Substitutions in a minibinder against a YgiT-type zinc finger protein

The target was a bacterial protein containing a YgiT-type zinc finger domain, and the sequence used may be just one domain of it. The site combined its N-terminal loop, nearby strands and the start of a helix.

Target sequence: MKCIVCNHGHTQPGTMTATLERADTTIVVKEVPADVCDNCGEEYLSQAISAQLLKQAEEAVKAGIQVDVRKYKSAA

Starting minibinder, 93 residues: SDREEKFARLLKRLKENPSEEVIEEVAKEFSDIVEGEDDVKELVEGFAKAVKDGDKDKLEKLMESLAKKKIDDKLVWFFLQVLFKIALRKLKN

In silico complex, binder last:
């Protein structure tokens, strides 16, 4: 798909690293599936993946985690 | 497509001037383009209001609600992601 940010490149399957902060909790999620622009590098997540990341951040807050680095895992 | 061009023009305006006024204008024009998605329209208008009010928590809650909705149009979802990123960056500063 043509990138709507740069209006030049096209999105390609790839991965990204997401950082989510809530109160005093920070999680870094590596290897998140994303569509990435091959010209400007803009990263686009699916709705399902975005919802999963938000869920993981919420769970980390409830668990009292201050900082955690993890790899993305689908809800299997 | 015609919608791709419209969305790209909206984002160009926003990138050139990421002010509260332009965020609100872009959100309203986006709402006019997305026919038949009344839930999305309401949430996008909420984005503009949250930026105007300086309400970061509301913006994040609106994005969470949006991520849970079934949006059939990938282009619409990508636009909303970019809008949210710009709005959130504005509220951090």

The binder's first, fourth and fifth helices faced the target's Met1 to Asn7 loop, its Glu42 to Ser46 stretch and its Gln47 to Leu54 helix. All structures and effects described here are model predictions, with no experimental testing behind them. Each variant was built on and compared with the parent, the best design at that point. Residues belong to the binder unless assigned to the target.

With p.Ala8Leu/p.Lys15Pro/p.Lys69Asn, predicted binding was much weaker, and no reliable complex could be modelled. Ala8 had rested against target Asn7, and Lys15 had grazed target Val5. Proline may have disrupted the first helix, or leucine may have crowded the target loop.

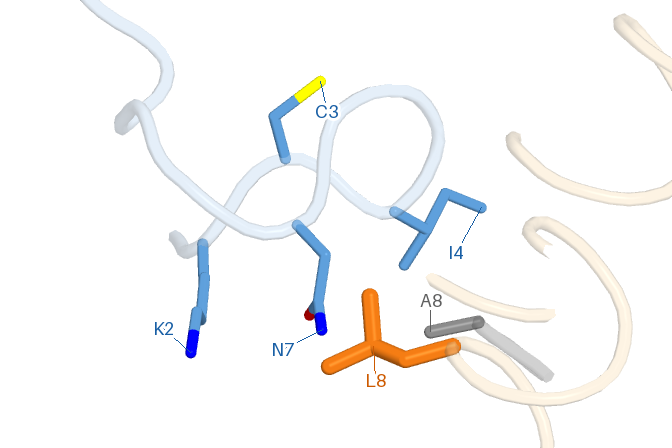
The p.Ala8Leu substitution, overlaid on the parent's pose near target Ile4 and Asn7, with the old side chain gray, the new one orange and target residues blue. These views use one predicted model apiece and draw its polar contacts as dashes; the discussion ignores those that don't recur across predictions.

The variant p.Leu66Ile/p.Lys70Gln/p.Lys74Leu weakened predicted binding. Positions 66 and 70 kept their contacts with target Gln47. Leu74 still lay against target Met1 but, lacking a charge, lost the salt bridge to target Asp35, a possible contributor.

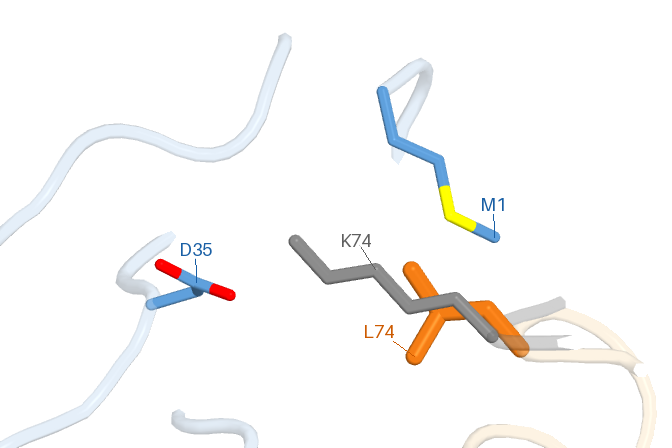
Position 74 with p.Lys74Leu, beside target Met1 and Asp35.

Predicted binding was weaker for p.Ala67Trp/p.Trp77Gln/p.Phe78Trp. Trp67 spread across the target helix, and Trp78 reached target Thr11. In the fifth helix, Gln77 kept the hydrogen bond to the backbone of target Leu45 but lost the indole's packing against target Ser46 and Ser50. The added bulk elsewhere apparently did not compensate.

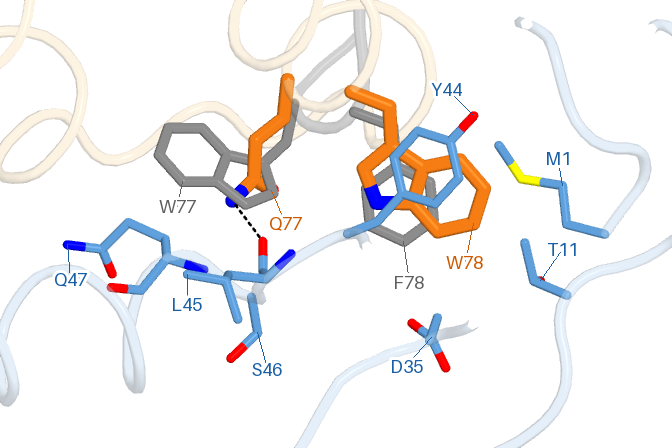
The p.Phe78Trp/p.Trp77Gln pair, with target Met1, Tyr44, Leu45 and Gln47.

The combination p.Glu64Thr/p.Ala67Met/p.Phe78Trp left predicted binding about the same. Thr64 drew back from target Leu54, while Met67 extended to target Ser50 and Leu54. Trp78 again reached target Thr11, so it seemed tolerable in a variant that retained Trp77.

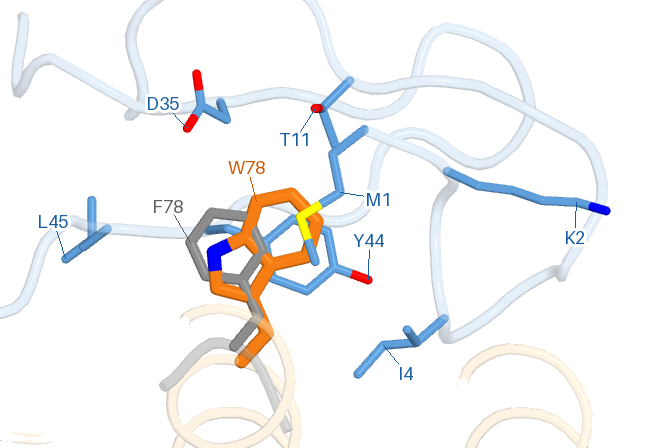
The p.Phe78Trp substitution among target Met1, Thr11, Asp35 and Tyr44.

With p.Ala8Ser/p.Leu66Ala/p.Leu75Tyr, predicted binding was stronger, and this variant became the parent. Ser8 added a hydrogen bond to the backbone of target Ile4. Where Leu75 had met only target Met1, tyrosine also covered target Ile4 and bonded to the backbone of target Lys2. Ala66 kept its backbone bond to target Gln47. A closer fit to the target loop's exposed backbone plausibly explained the gain, which came despite the loss of Lys74's salt bridge.

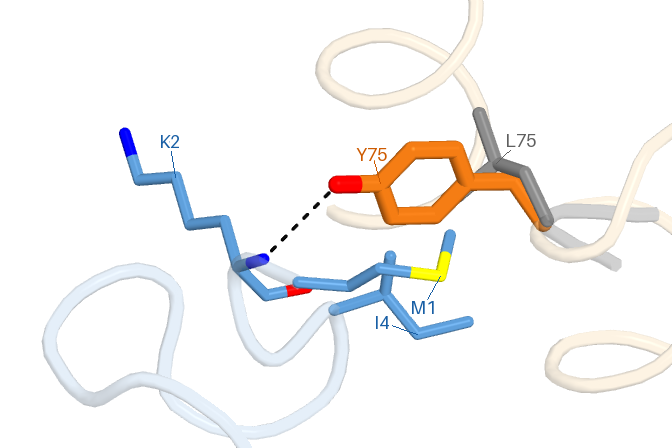
The p.Leu75Tyr substitution next to target Met1, Lys2 and Ile4.

Predicted binding became much weaker with p.Lys56His/p.Ala67Tyr/p.Lys92Asp. Lys56 in the fourth helix had bonded to the backbone of target Glu21, and Lys92 in the fifth had paired with its carboxylate. Both links vanished, and aspartate may have been repelled. Tyr67 reached target Leu54 but lost the backbone bond to target Gln47.

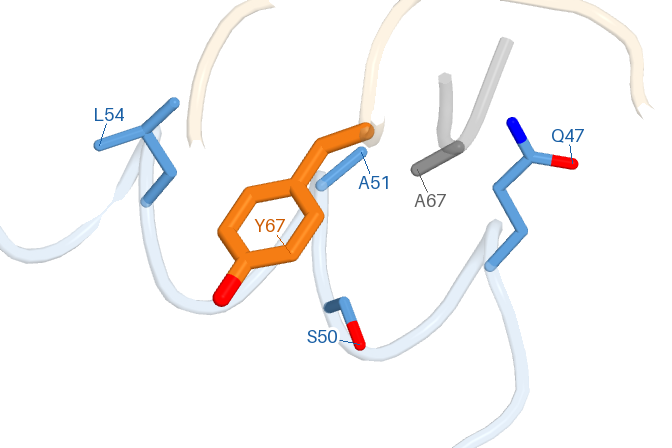
Position 67 with p.Ala67Tyr, facing target Gln47, Ser50, Ala51 and Leu54.

For p.Trp77Ile/p.Val82Asp/p.Phe84Leu, predicted binding was much weaker, with no dependable binding mode. Isoleucine could not supply Trp77's side-chain hydrogen bond or broad ring, and aspartate put a charge where Val82 had met the nonpolar target Val5. Either could have been costly. Phe84 had made no lasting contact.

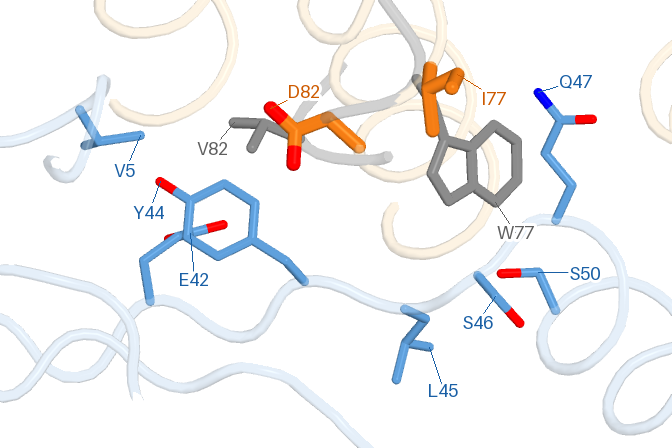
The p.Trp77Ile/p.Val82Asp pair, with target Val5, Leu45, Ser46 and Gln47.

The variant p.Ala66Leu/p.Phe78Leu/p.Lys85Ser also gave much weaker predicted binding. Positions 66 and 78 kept their partners. The short, neutral Ser85, however, lost both of lysine's links, a salt bridge to target Glu42 and a hydrogen bond to the backbone of target Glu43, making it the likeliest cause.

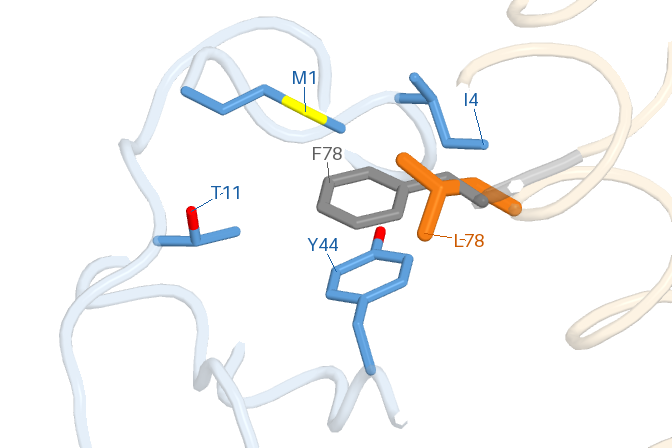
The p.Phe78Leu substitution among target Met1, Ile4, Thr11 and Tyr44.

Predicted binding was far weaker with p.Lys15Arg/p.Lys74Arg/p.Gln81Gly. Both arginines preserved the lysines' packing, and Arg15 added a bond to the backbone of target Val5. Gly81 gave up glutamine's packing on target Tyr44 and Leu45 and its bond to the latter's backbone. Glycine probably left a gap and may also have loosened the fifth helix.

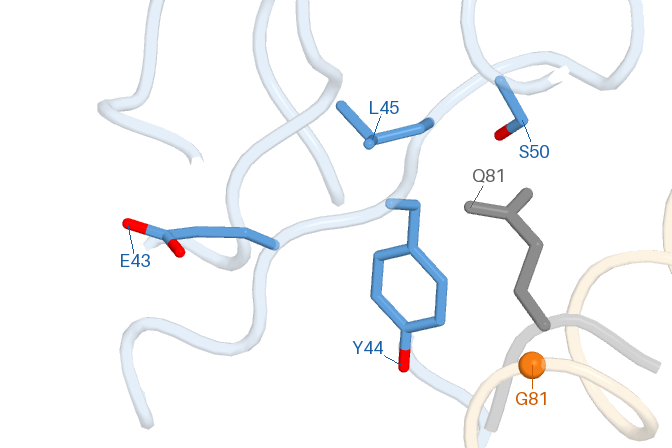
Position 81 with p.Gln81Gly, opposite target Tyr44 and Leu45.

The pair p.Phe78Ala/p.Leu80Ile strengthened predicted binding and was carried forward. Even without a ring, Ala78 touched target Met1, Ile4 and Tyr44, and Ser8 gained packing on that same Ile4. Position 80 had no stable contact before or after. The smaller residue may have let the surfaces settle together, but the contacts did not establish this.

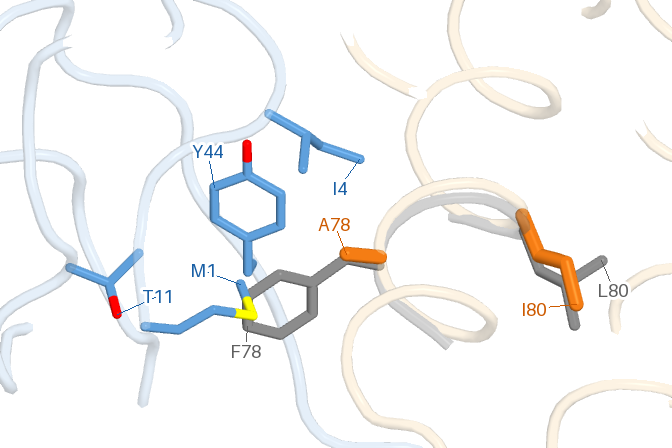
The p.Phe78Ala/p.Leu80Ile pair, with target Met1, Ile4, Thr11 and Tyr44.

With p.Phe79Ala/p.Lys85Val, predicted binding was weaker. Position 79 only brushed target Ile4 in either form, while Val85 lost the links to target Glu42 and Glu43. Lys15 picked up a salt bridge to target Glu42, but this apparently could not replace Lys85.

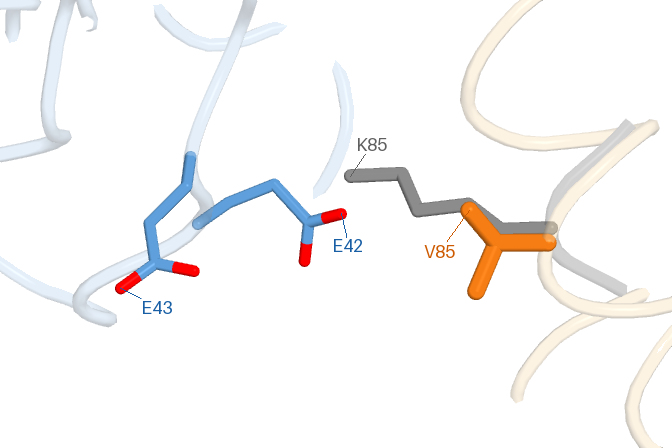
The p.Lys85Val substitution near target Glu42 and Glu43.

The variant p.Asp57Gln/p.Glu64Phe/p.Ala78Ile had weaker predicted binding. Position 57 stayed clear of the target, Phe64 gained packing along the target helix, and Ile78 kept alanine's partners. Nearby, Tyr75 lost its bond to target Lys2 and Gln81 its packing on target Leu45, perhaps because the branched isoleucine shifted the fit. Glu60 also lost its salt bridge to target Arg22.

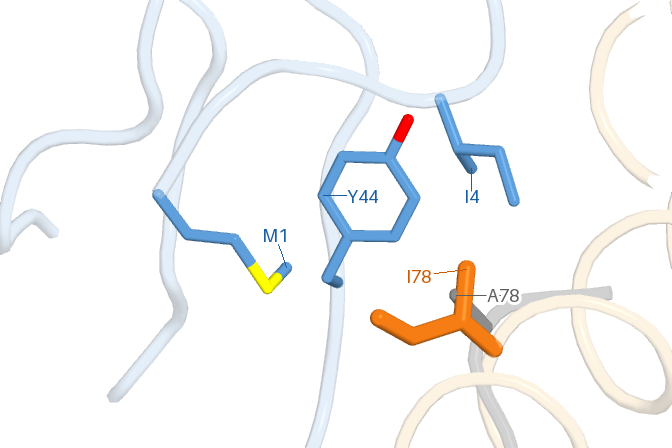
Position 78 with p.Ala78Ile, among target Met1, Ile4 and Tyr44.

Predicted binding was stronger with p.Glu5Asn/p.Val76Ile/p.Ala78Gln, which became the parent. Gln78 kept alanine's packing and added a hydrogen bond to the backbone of target Ile4. Asn5 bonded to target Asn7, where glutamate had made no lasting contact, and Ile76 stayed off the interface. Lys15 paired with target Glu42, while Tyr75 traded its bond to target Lys2 for packing. The two amides seemed suited to the loop's polar groups, though neither was tried alone.

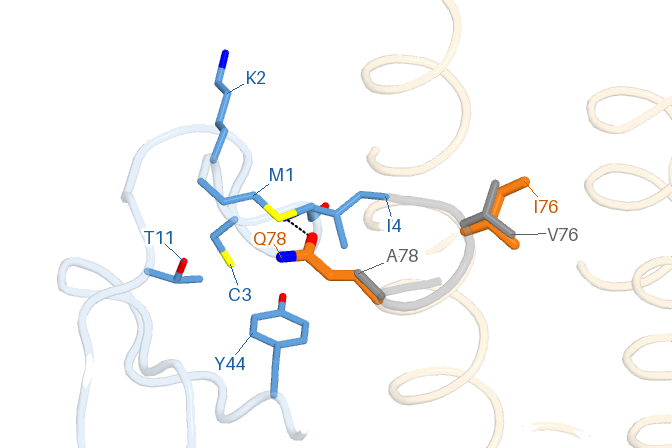
The p.Ala78Gln/p.Val76Ile pair, with target Met1, Ile4 and Tyr44.

For p.Glu4Asp/p.Ser8Leu/p.Lys68Val, predicted binding was weaker. Asp4 lost a faint contact with target Ile4, and Val68 gained contacts with target Gln47. Leu8 packed against the target loop but had no hydroxyl for serine's backbone bond, and Asn5 lost its bond too. This suggested that a small polar residue fitted position 8 better.

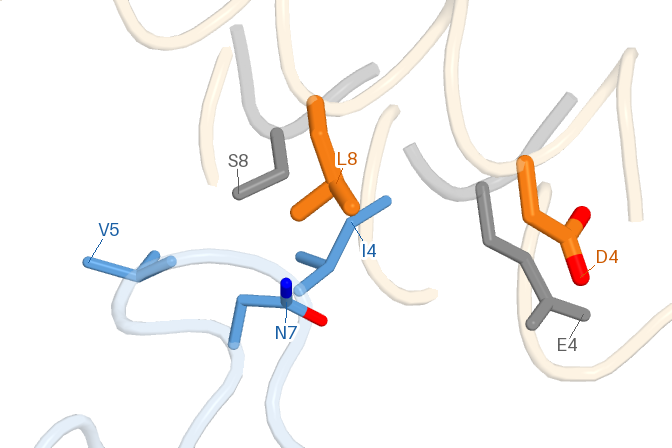
The p.Ser8Leu/p.Glu4Asp pair beside target Ile4, Val5 and Asn7.

The substitutions p.Met63Glu/p.Ala67Ile left predicted binding essentially unchanged. Glu63 exchanged packing on target Leu54 for a salt bridge to target Arg22, while Ile67 took up that Leu54 contact and gained a backbone bond to target Gln47. Lys56's bond and some Trp77 packing were lost, so gains and losses may have cancelled.

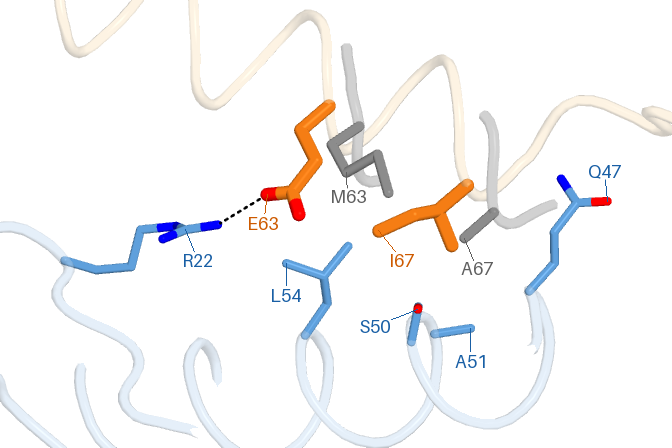
The p.Ala67Ile/p.Met63Glu pair, with target Arg22, Ser50, Ala51 and Leu54.

With p.Glu64Lys/p.Ile71Tyr/p.Tyr75Phe, predicted binding was about level, and the parent was retained. Lys64 added a salt bridge to target Glu58, and Tyr71 met target Gln47 as isoleucine had. Phe75 preserved the packing on target Met1, Lys2 and Ile4, suggesting that the ring mattered more than the hydroxyl in this parent.

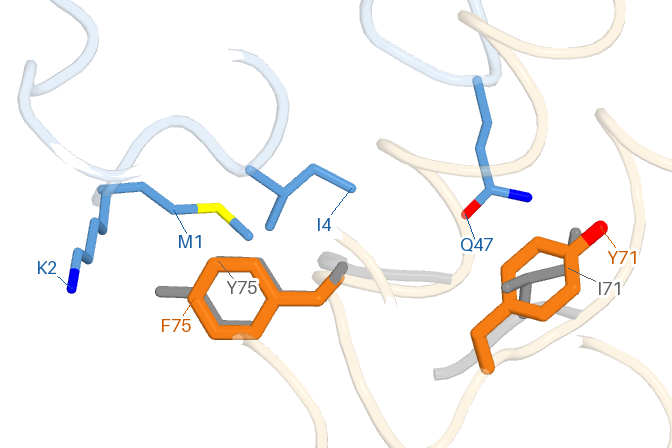
The p.Tyr75Phe/p.Ile71Tyr pair, with target Met1, Lys2, Ile4 and Gln47.

The variant p.Lys15Met/p.Lys68Tyr/p.Gln81Val made predicted binding much weaker. Met15 kept the contact with target Val5 but lost the salt bridge to target Glu42, and Tyr68 gained contacts with target Gln47. Val81 still touched target Tyr44 but neither packed against nor bonded to target Leu45. As with glycine, losing the glutamine probably mattered.

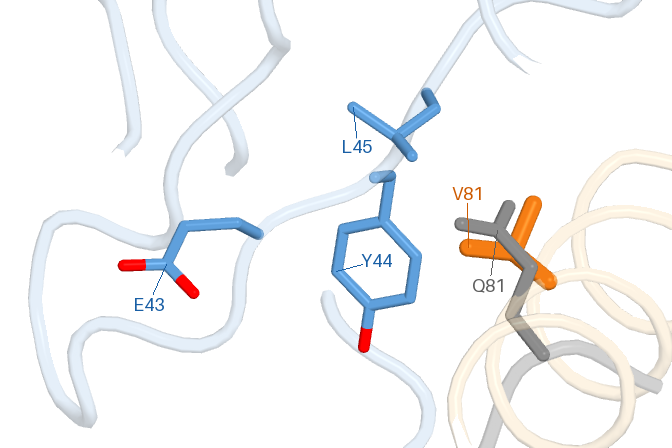
The p.Gln81Val substitution opposite target Glu43, Tyr44 and Leu45.

Predicted binding was weaker for p.Glu4Val/p.Asp57Ser/p.Ala66Trp. Val4 only skimmed the target loop, Ser57 made no stable contact, and Trp66 kept the backbone bond to target Gln47. Lys15 lost its packing on target Val5, but the contacts offered no clear explanation.

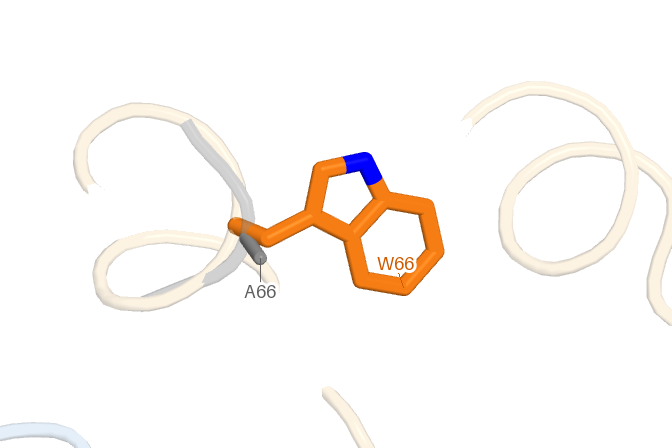
Position 66 with p.Ala66Trp, where no target residue was close enough to draw.

With p.Glu64Asp/p.Tyr75Lys/p.Lys92Ala, predicted binding was weaker. Asp64 still met target Leu54. Lys75 bonded to the backbone of target Lys2 but no longer packed against it as the ring had. Ala92 lost the salt bridge to target Glu21, and Lys56's bond there also disappeared, so either region could have been responsible.

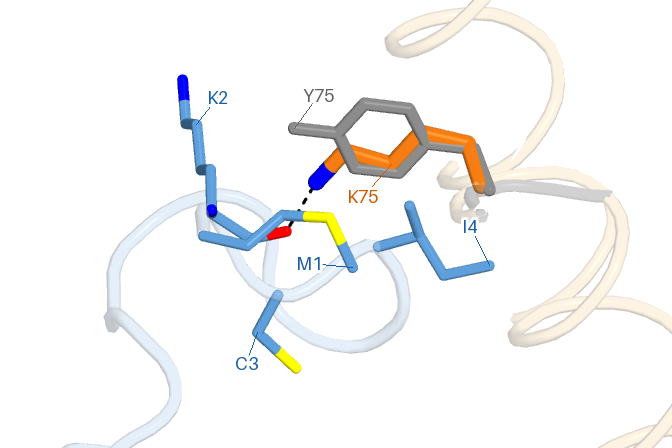
The p.Tyr75Lys substitution next to target Met1, Lys2 and Ile4.

The best design overall carried p.Glu5Asn/p.Ala8Ser/p.Leu66Ala/p.Leu75Tyr/p.Val76Ile/p.Phe78Gln/p.Leu80Ile. Its predicted binding was much stronger than that of the starting design, and its interface was modelled with confidence.

Final sequence: SDRENKFSRLLKRLKENPSEEVIEEVAKEFSDIVEGEDDVKELVEGFAKAVKDGDKDKLEKLMESAAKKKIDDKYIWQFIQVLFKIALRKLKN

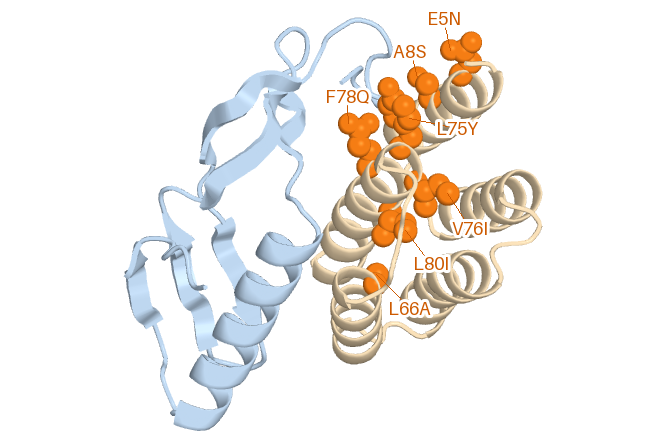
The final complex, with the target pale blue, the binder pale orange and side chains that differ from the start as orange spheres.

Because substitutions always came in groups, the preferences at single positions remain inferences. The predictions favored a fifth helix that kept Trp77 and Gln81 to pack along target Tyr44 to Ser50 and bond to the backbone of target Leu45. They also favored a nonpolar Val82 against target Val5, with Lys85 and Lys92 facing target Glu42 and Glu21. Every variant that replaced one of these had weaker predicted binding.

At the target's N-terminal loop, the predictions favored an aromatic ring at position 75 and compact or flexible hydrogen-bonding side chains, namely Asn5, Ser8 and Gln78. Alanine also served at 78, whereas variants with leucine or isoleucine there, or leucine at 8, fared worse. Along the target helix, extra bulk or new salt bridges from positions 63, 64 and 67 brought no predicted gain. The predictions argued against large aromatics at 66 and 67, proline in the first helix, and giving up the fifth helix's polar contacts for more packing elsewhere.